Researcher: A tryptophan sits among the mostly helical residues of this site on barstar, the barnase inhibitor from Actinomadura coerulea. Our binder is a nanobody, numbered sequentially rather than by an antibody scheme.

Target sequence: MTSPPHWLTLTSDPVPGAVDGHACRTRAAFFHEAARALDLPDYFGHNWDALLDCLRDLDQPALTVARADELLAEEDPRDLAILLEILAEREVPTTFAAAPERMPVLRTRLAAALP

Starting nanobody: QVQLVESGGGLVQAGGSLRLSCAASGRAFSTLSFGWFRQAQGKEREFVATISSSGGSTYYTNSVKGRFTISRDDATNTVYLQMNSLKPEDTAIYYCAATYSDDPVTIKGGSDLAYWGQGTQVTVSS

This is the structural model for those sequences.
């Protein structure tokens, strides 16, 4: 990946208040944490179409993920690609953080998941 | 953002064939599952066929099994519905829809799918 899209920031700096990628290695865990972090409504259906729909309705949503190298790491790579596509639709300001030694792993996964 | 545009509809005699196309714009084609739905005049929209994001799983409503085939071409970002042995009962507006779900139960329900096309008319004369 030569450069990330403008809505996506990669950092090795600490990111307080972030969704923890280590806790979100699966799709189900990610939806649970995202619902809390984005304050999604109780009727959120815990699927990708529902997340897109909720993001369309939020005022100025933003997402920060710590240990982002682990985000959805137990799932098929398609799931990370879907998440990035959904965030791209609204250009949701997104920060992915990873330790310096894990940044190459994160960048490799992002290169495969972004077009 | 994904946009879906259907084409290929028209007038055809019973027993004939048509191929519908659904052109998808945007870079997410390979992450999407697609479905065809139809709505006859005065009736509710109903599920016709679906194809998974990989193309490996297809499902059809019973009334079209053996006559209709859904397919996808990732090189051209296009989904097709080949309709053979057409009957007057197949007359409807046909809609393409796209979803991030591969679950056919969710797709058959036909509500809350991420993207919808505007539809193309198919008319089968007796």
């Amino acid at each position: 990946m030569t450069s990330p899209p403008h809505w996506l920031t990669l950092t090795s700096d600490p990111v307080p208040g972030a969704v923890d990628g280590h806790a979100c290695r699966t799709r189900a865990a990610f939806f649970h944490e995202a619902a809390r972090a984005l304050d999604l409504p109780d009727y959120f259906g815990h699927n990708w179409d529902a997340l897109l729909d909720c993001l369309r309705d939020l005022d100025q949503p933003a997402l920060t993920v710590a240990r982002a190298d682990e985000l959805l790491a137990e799932e098929d790579p398609r799931d990370l690609a879907i998440l990035l596509e959904i965030l791209a639709e609204r250009e949701v300001p997104t920060t992915f953080a990873a330790a310096p030694e894990r940044m190459p792993v994160l960048r490799t996964r992002l290169a495969a998941a972004l077009p | 953002q994904v946009q879906l545009v259907e084409s290929g509809g028209g007038l055809v005699q019973a027993g004939g064939s048509l191929r519908l196309s659904c052109a998808a714009s945007g870079r997410a084609f390979s992450t999407l599952s697609f479905g065809w739905f139809r709505q006859a005049q005065g009736k509710e929209r109903e599920f016709v066929a679906t194809i998974s994001s990989s193309g490996g799983s297809t499902y059809y409503t019973n009334s079209v099994k053996g006559r209709f085939t859904i397919s996808r071409d990732d090189a051209t970002n296009t989904v097709y519905l080949q309709m053979n042995s057409l009957k007057p009962e197949d007359t409807a507006i046909y809609y393409c829809a796209a979803t991030y779900s591969d679950d056919p139960v969710t797709i058959k329900g036909g509500s809350d799918l991420a993207y919808w096309g505007q539809g193309t008319q198919v008319t089968v004369s007796s």

Modeller: Every structure and outcome here is computed from modelled interfaces, not measured. Each variant is compared with the current lead, initially the starting nanobody.

Researcher: Would Y100Q, in CDR3, make a stronger or weaker candidate?

Modeller: Much weaker, the prediction says. The binder's Tyr100 lies against the target's Trp48, Ile82 and Ile86, while its backbone hydrogen-bonds to Asp49 and Arg78. With glutamine, no reliable binding arrangement emerges. A polar amide probably suits this hydrophobic patch poorly.

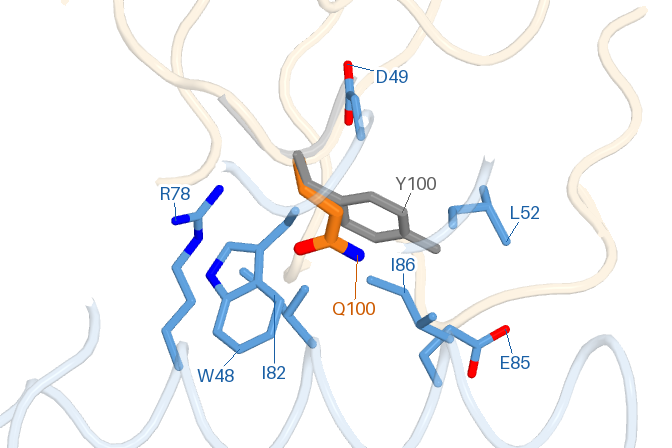
Y100Q overlaid on the earlier pose near Trp48, Ile82 and Ile86, with the old side chain gray, the new one orange and target residues blue. Only one of the repeated predictions is pictured each time, with dashes for its possible hydrogen bonds; a bond that most other predictions lack is treated as absent in the text.

Researcher: T99G, next door: gain, loss or wash?

Modeller: A predicted loss. Thr99 hydrogen-bonds to the target's Asp49, which glycine hardly reaches. The binder's Ser101 gains a backbone bond to Asp49, but its Thr31 and Tyr100 lose theirs to Arg78, and its Ala28 leaves Glu85. The hydroxyl may help seat both CDR1 and CDR3.

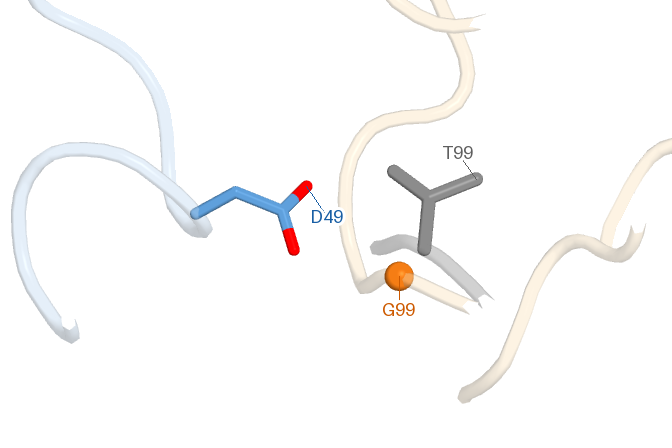
T99G beside the target's Asp49.

Researcher: True or false: Y100K changes binding very little.

Modeller: False; predicted binding deteriorates sharply, and the model finds no convincing placement. Lysine replaces the ring with a flexible chain and a charge, presumably costly to bury against the target's tryptophan and isoleucines.

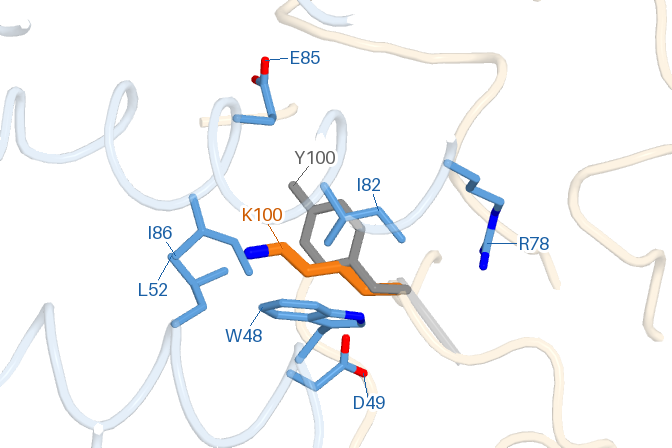
Y100K overlaid on the earlier pose near the target's Trp48, Ile82 and Ile86.

Researcher: Is L113S, in CDR3, a favourable change?

Modeller: No, it is predicted to be unfavourable. Leu113 only grazes the target's Asp49, and serine makes no lasting contact. Although the binder's Ser101 gains a backbone bond to Asp49, its Thr99 loses its bond there and its Tyr115 leaves Leu52. Leucine may support the loop's shape.

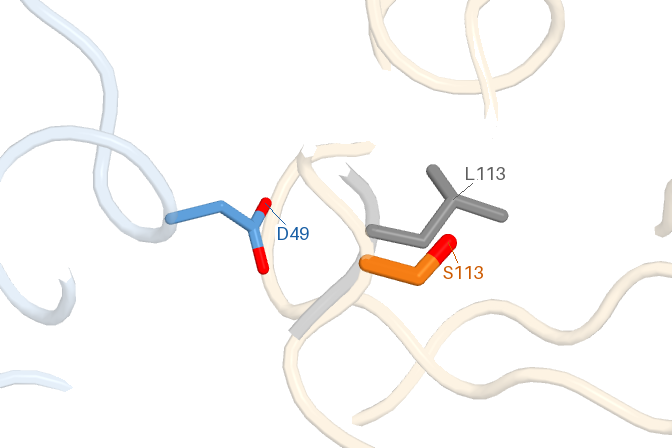
L113S near the target's Asp49.

Researcher: Say whether Y100V raises binding.

Modeller: It doesn't; predicted binding falls steeply, with no dependable pose. Valine is hydrophobic, but short and branched near the backbone, so it probably cannot span the target's Trp48, Ile82 and Ile86 as tyrosine does.

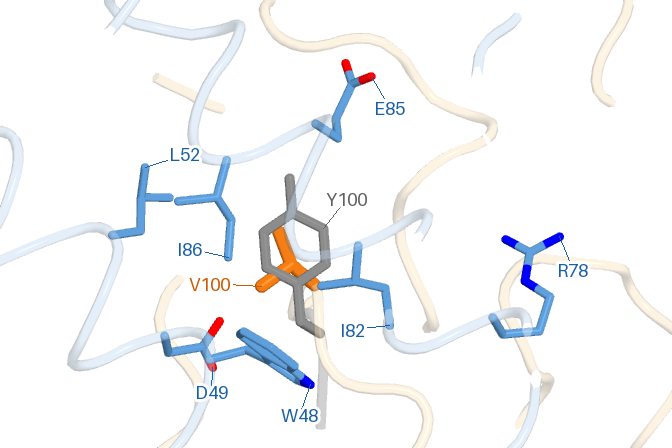
Y100V by the target's Trp48, Ile82 and Ile86.

Researcher: Which direction does binding move with R27K, in CDR1?

Modeller: It stays about flat in the prediction. Arg27 rests against the target's Glu85 and Pro115, while lysine keeps only Pro115. Either long, positive side chain seems acceptable, and the lead keeps arginine.

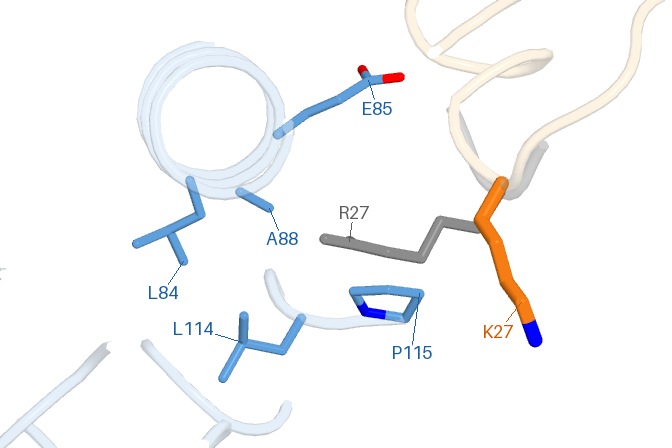
R27K near the target's Glu85 and Pro115.

Researcher: Is S101P, in CDR3, a stronger or weaker candidate?

Modeller: Far weaker, by the model, which cannot place it with confidence. Ser101 merely brushes the target's Asp49, so its contacts don't explain this. Proline restricts the backbone and removes its amide hydrogen, which could distort the loop beside Tyr100.

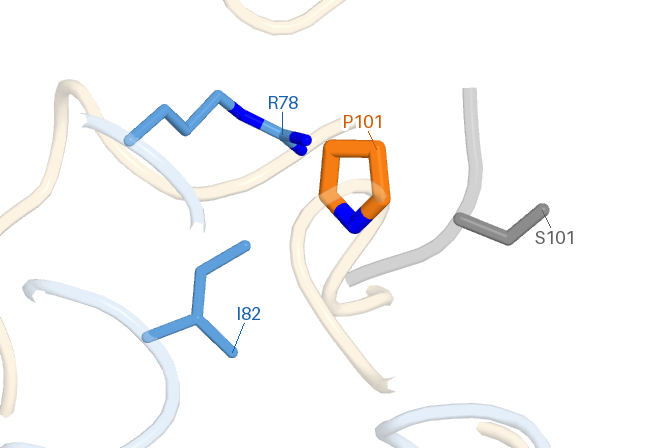
S101P overlaid on the earlier pose near the target's Arg78 and Ile82.

Researcher: A28V, in CDR1: gain, loss or wash?

Modeller: A predicted wash. Valine leans on the target's Glu85 just as alanine does, and the binder's Thr31 now touches Glu85 too. The extra bulk fits without evident benefit, so alanine stays.

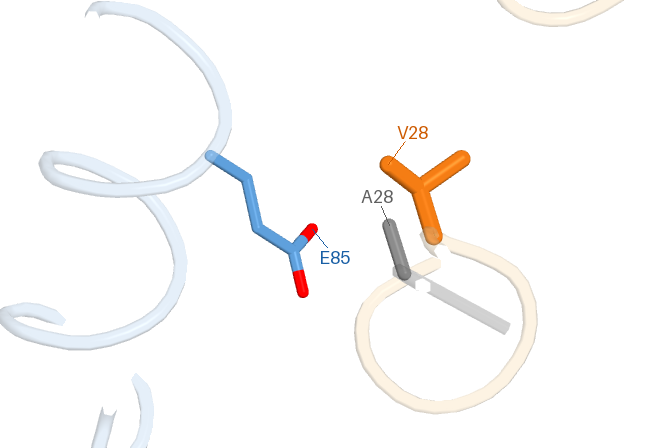
A28V against the target's Glu85.

Researcher: True or false: Y115N, at the end of CDR3, changes little.

Modeller: False; modelled binding deteriorates. Tyr115 packs against the target's Leu52 and hydrogen-bonds to Glu89. Asparagine trades both for a hydrogen bond to the target's Arg56, apparently too little to replace a ring with a polar tip.

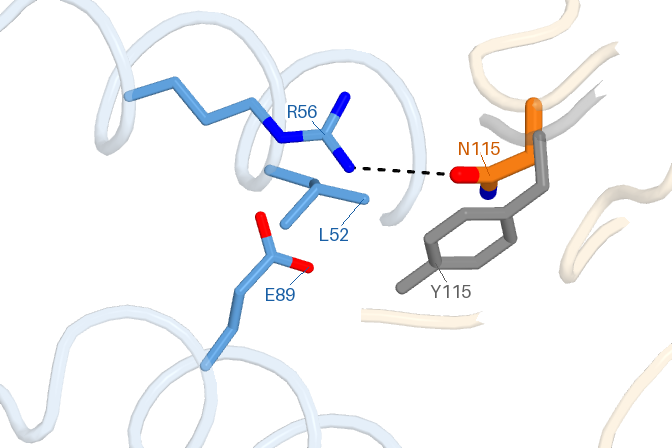
Y115N among the target's Leu52, Arg56 and Glu89.

Researcher: Is S53A, in CDR2, favourable?

Modeller: It is predicted to be neutral. Ser53 hydrogen-bonds to the target's Arg78, and alanine makes only glancing contact. That bond seems dispensable, perhaps because other binder residues also hold the arginine.

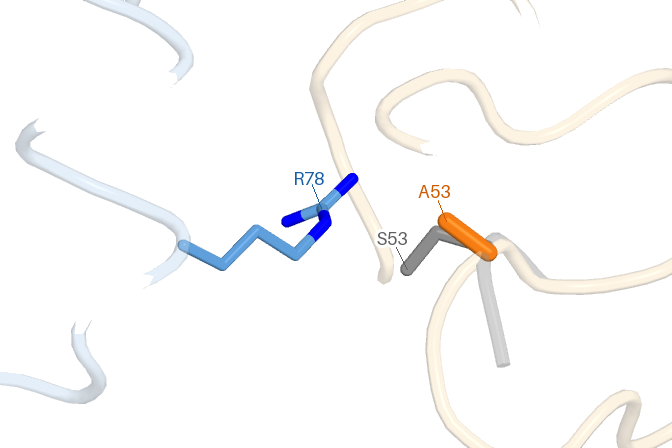
S53A beside the target's Arg78.

Researcher: Say whether S101G raises binding.

Modeller: It doesn't; the prediction is far worse, with no trustworthy pose. Serine's faint contact with the target's Asp49 again explains little. Glycine loosens a backbone whereas proline constrains it, so the loop may depend on a particular conformation that serine supports.

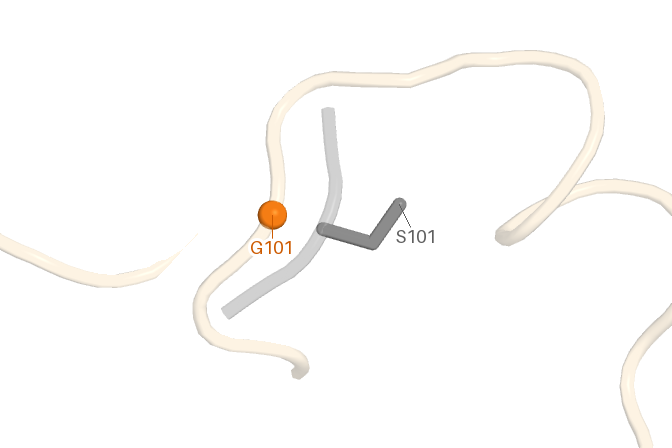
S101G, with no target residue close enough to be drawn.

Researcher: Which way does binding move with S53E?

Modeller: Essentially nowhere, as modelled. In place of serine's hydrogen bond, glutamate lies along the target's Arg78 and forms a salt bridge with it. However, the binder's Asp102 loses its own bridge to Arg78, so the two may cancel. The current lead is still the starting nanobody.

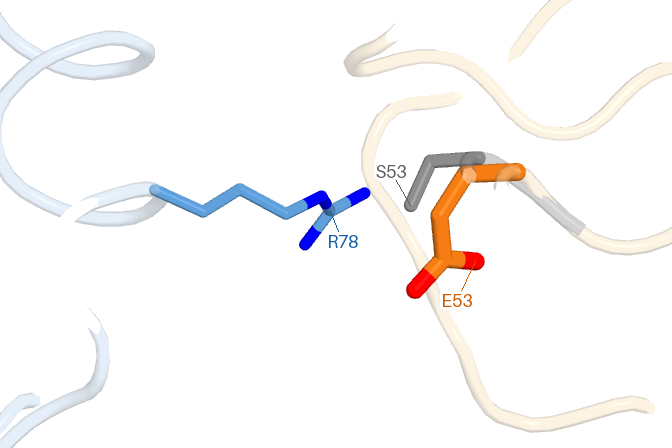
S53E beside the target's Arg78.

Researcher: Would T106Y, in CDR3, be stronger or weaker?

Modeller: Stronger, the prediction suggests. Thr106 has no consistent contact with the target. Tyrosine reaches Asn47 and Asp49, packing against both and hydrogen-bonding to Asp49. Its length and hydroxyl seem to suit this polar spot, and the variant becomes the current lead.

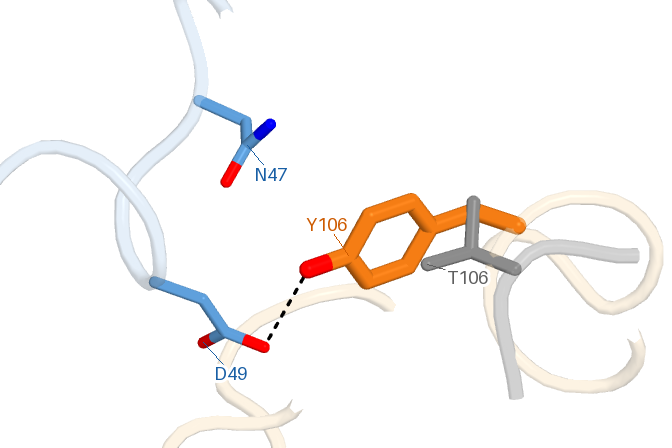
T106Y by the target's Asn47 and Asp49.

Researcher: Y106W on that lead: gain, loss or wash?

Modeller: A large predicted loss. Tryptophan only skims the target's Asn47, and tyrosine's packing and hydrogen bond with Asp49 disappear. The bulkier ring lacks the hydroxyl and may also fit badly. Tyr106 stays.

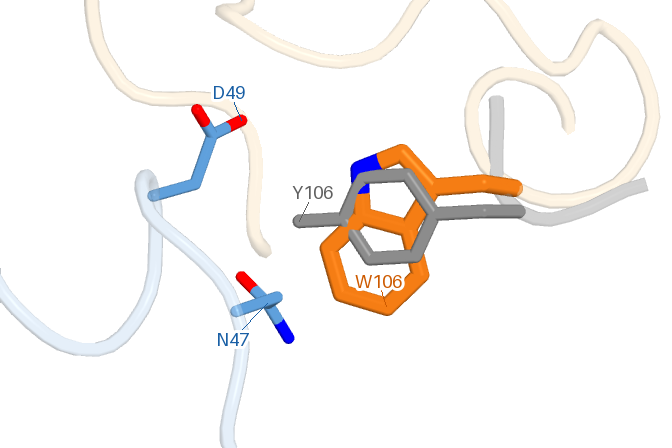
Y106W near the target's Asn47 and Asp49.

Researcher: True or false: T99S changes binding very little.

Modeller: False; predicted binding improves, making this the current lead. Serine and threonine both hydrogen-bond to the target's Asp49, so the contacts don't explain the gain. Dropping the methyl may ease the fit while preserving the hydroxyl that glycine lacks.

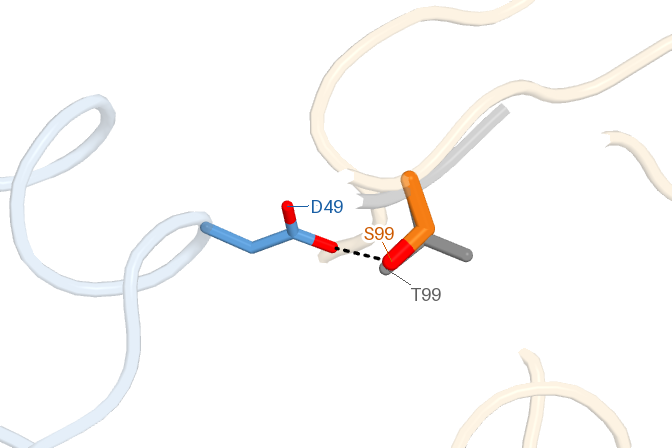
T99S beside the target's Asp49.

Researcher: Is T31L, in CDR1, favourable?

Modeller: Yes, strongly so in the prediction. Thr31 touches the target's Ile82 and bonds through its backbone to Arg78. Leucine keeps both contacts and extends to Ala81 and Glu85. Covering more of that helix with a nonpolar side chain probably explains the gain, and Leu31 joins the current lead.

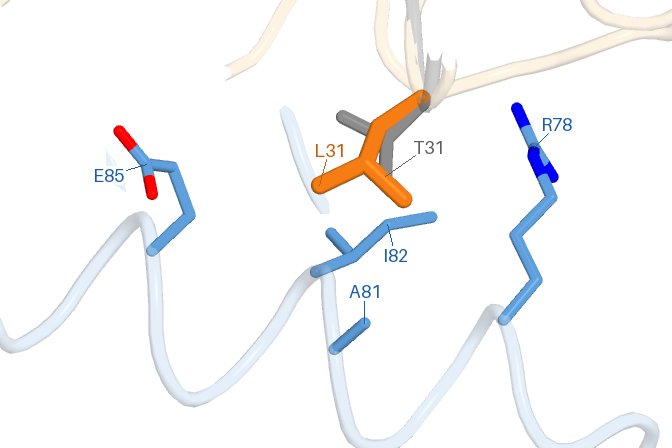
T31L against the target's Arg78, Ala81, Ile82 and Glu85.

Researcher: Say whether Y100L raises binding.

Modeller: It doesn't; it lowers predicted binding. Leucine still meets the target's Trp48, Ile82 and Ile86 and keeps the backbone bond to Asp49, but loses the one to Arg78. It holds a pose, unlike glutamine, lysine or valine, though on a lead that has since improved. The broad aromatic ring seems to fill this patch best.

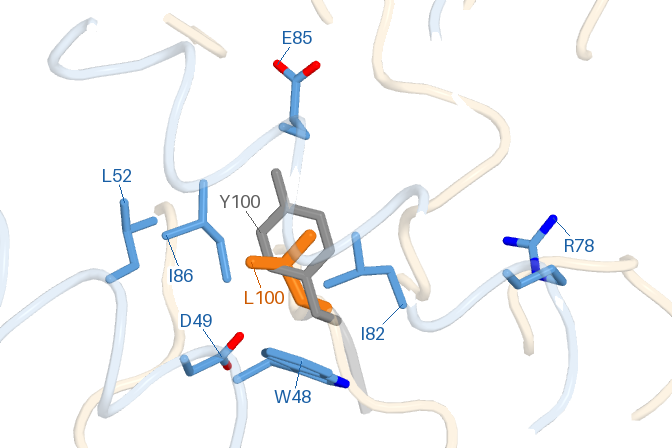
Y100L among the target's Trp48, Asp49, Arg78, Ile82 and Ile86.

Researcher: Which direction does binding move with D112G, in CDR3?

Modeller: Predicted binding stays level. Both aspartate and glycine have only marginal contact with the target's Asp49, and removing the negative charge brings no evident benefit. The lead keeps Asp112.

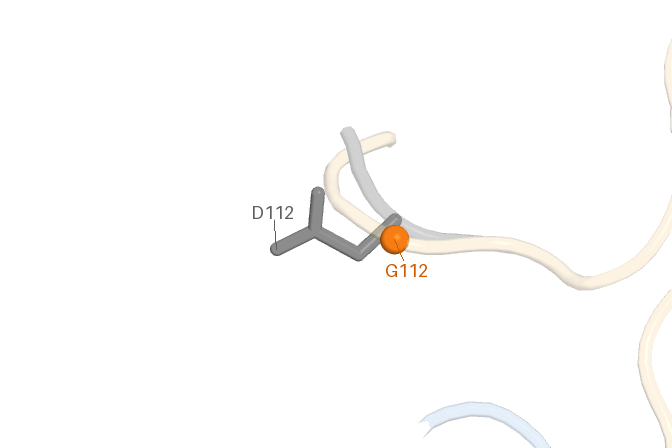
D112G, with no target residue near enough to be drawn.

Researcher: Which design comes out best overall?

Modeller: The one carrying T106Y, T99S and T31L. It is predicted to bind far better than the starting nanobody, with a confidently modelled interface.

Final nanobody: QVQLVESGGGLVQAGGSLRLSCAASGRAFSLLSFGWFRQAQGKEREFVATISSSGGSTYYTNSVKGRFTISRDDATNTVYLQMNSLKPEDTAIYYCAASYSDDPVYIKGGSDLAYWGQGTQVTVSS

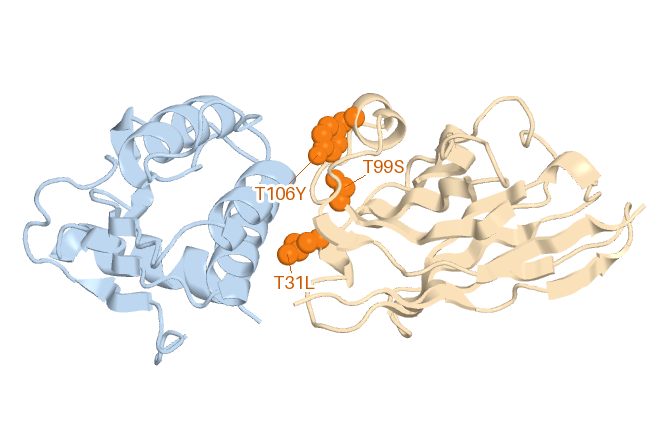
The final complex, with the target pale blue, the binder pale orange and side chains that differ from the start as orange spheres.

Researcher: What does this target want from a binder?

Modeller: The predictions favour hydrophobic cover with well-placed hydroxyls around it. The binder's Tyr100 is the anchor, laying an aromatic ring over the target's Trp48, Ile82 and Ile86. Leucine at binder position 31 extends that cover along Ala81, Ile82 and Glu85, and Tyr115 spans the target's Leu52 and Glu89. The target's Asp49 is best served by a small serine at 99 and a tyrosine at 106, which also engages Asn47. The target's Arg78 takes backbone bonds from binder residues 31 and 100 and a salt bridge from Asp102; another acid at 53 adds nothing evident.

Binder positions 27, 28, 53 and 112 tolerate the replacements tried. The predictions argue against small or nonaromatic residues at 100, glycine at 99, tryptophan at 106 and asparagine at 115. They also favour keeping Ser101 and Leu113, which scarcely contact the target but probably hold CDR3 in shape.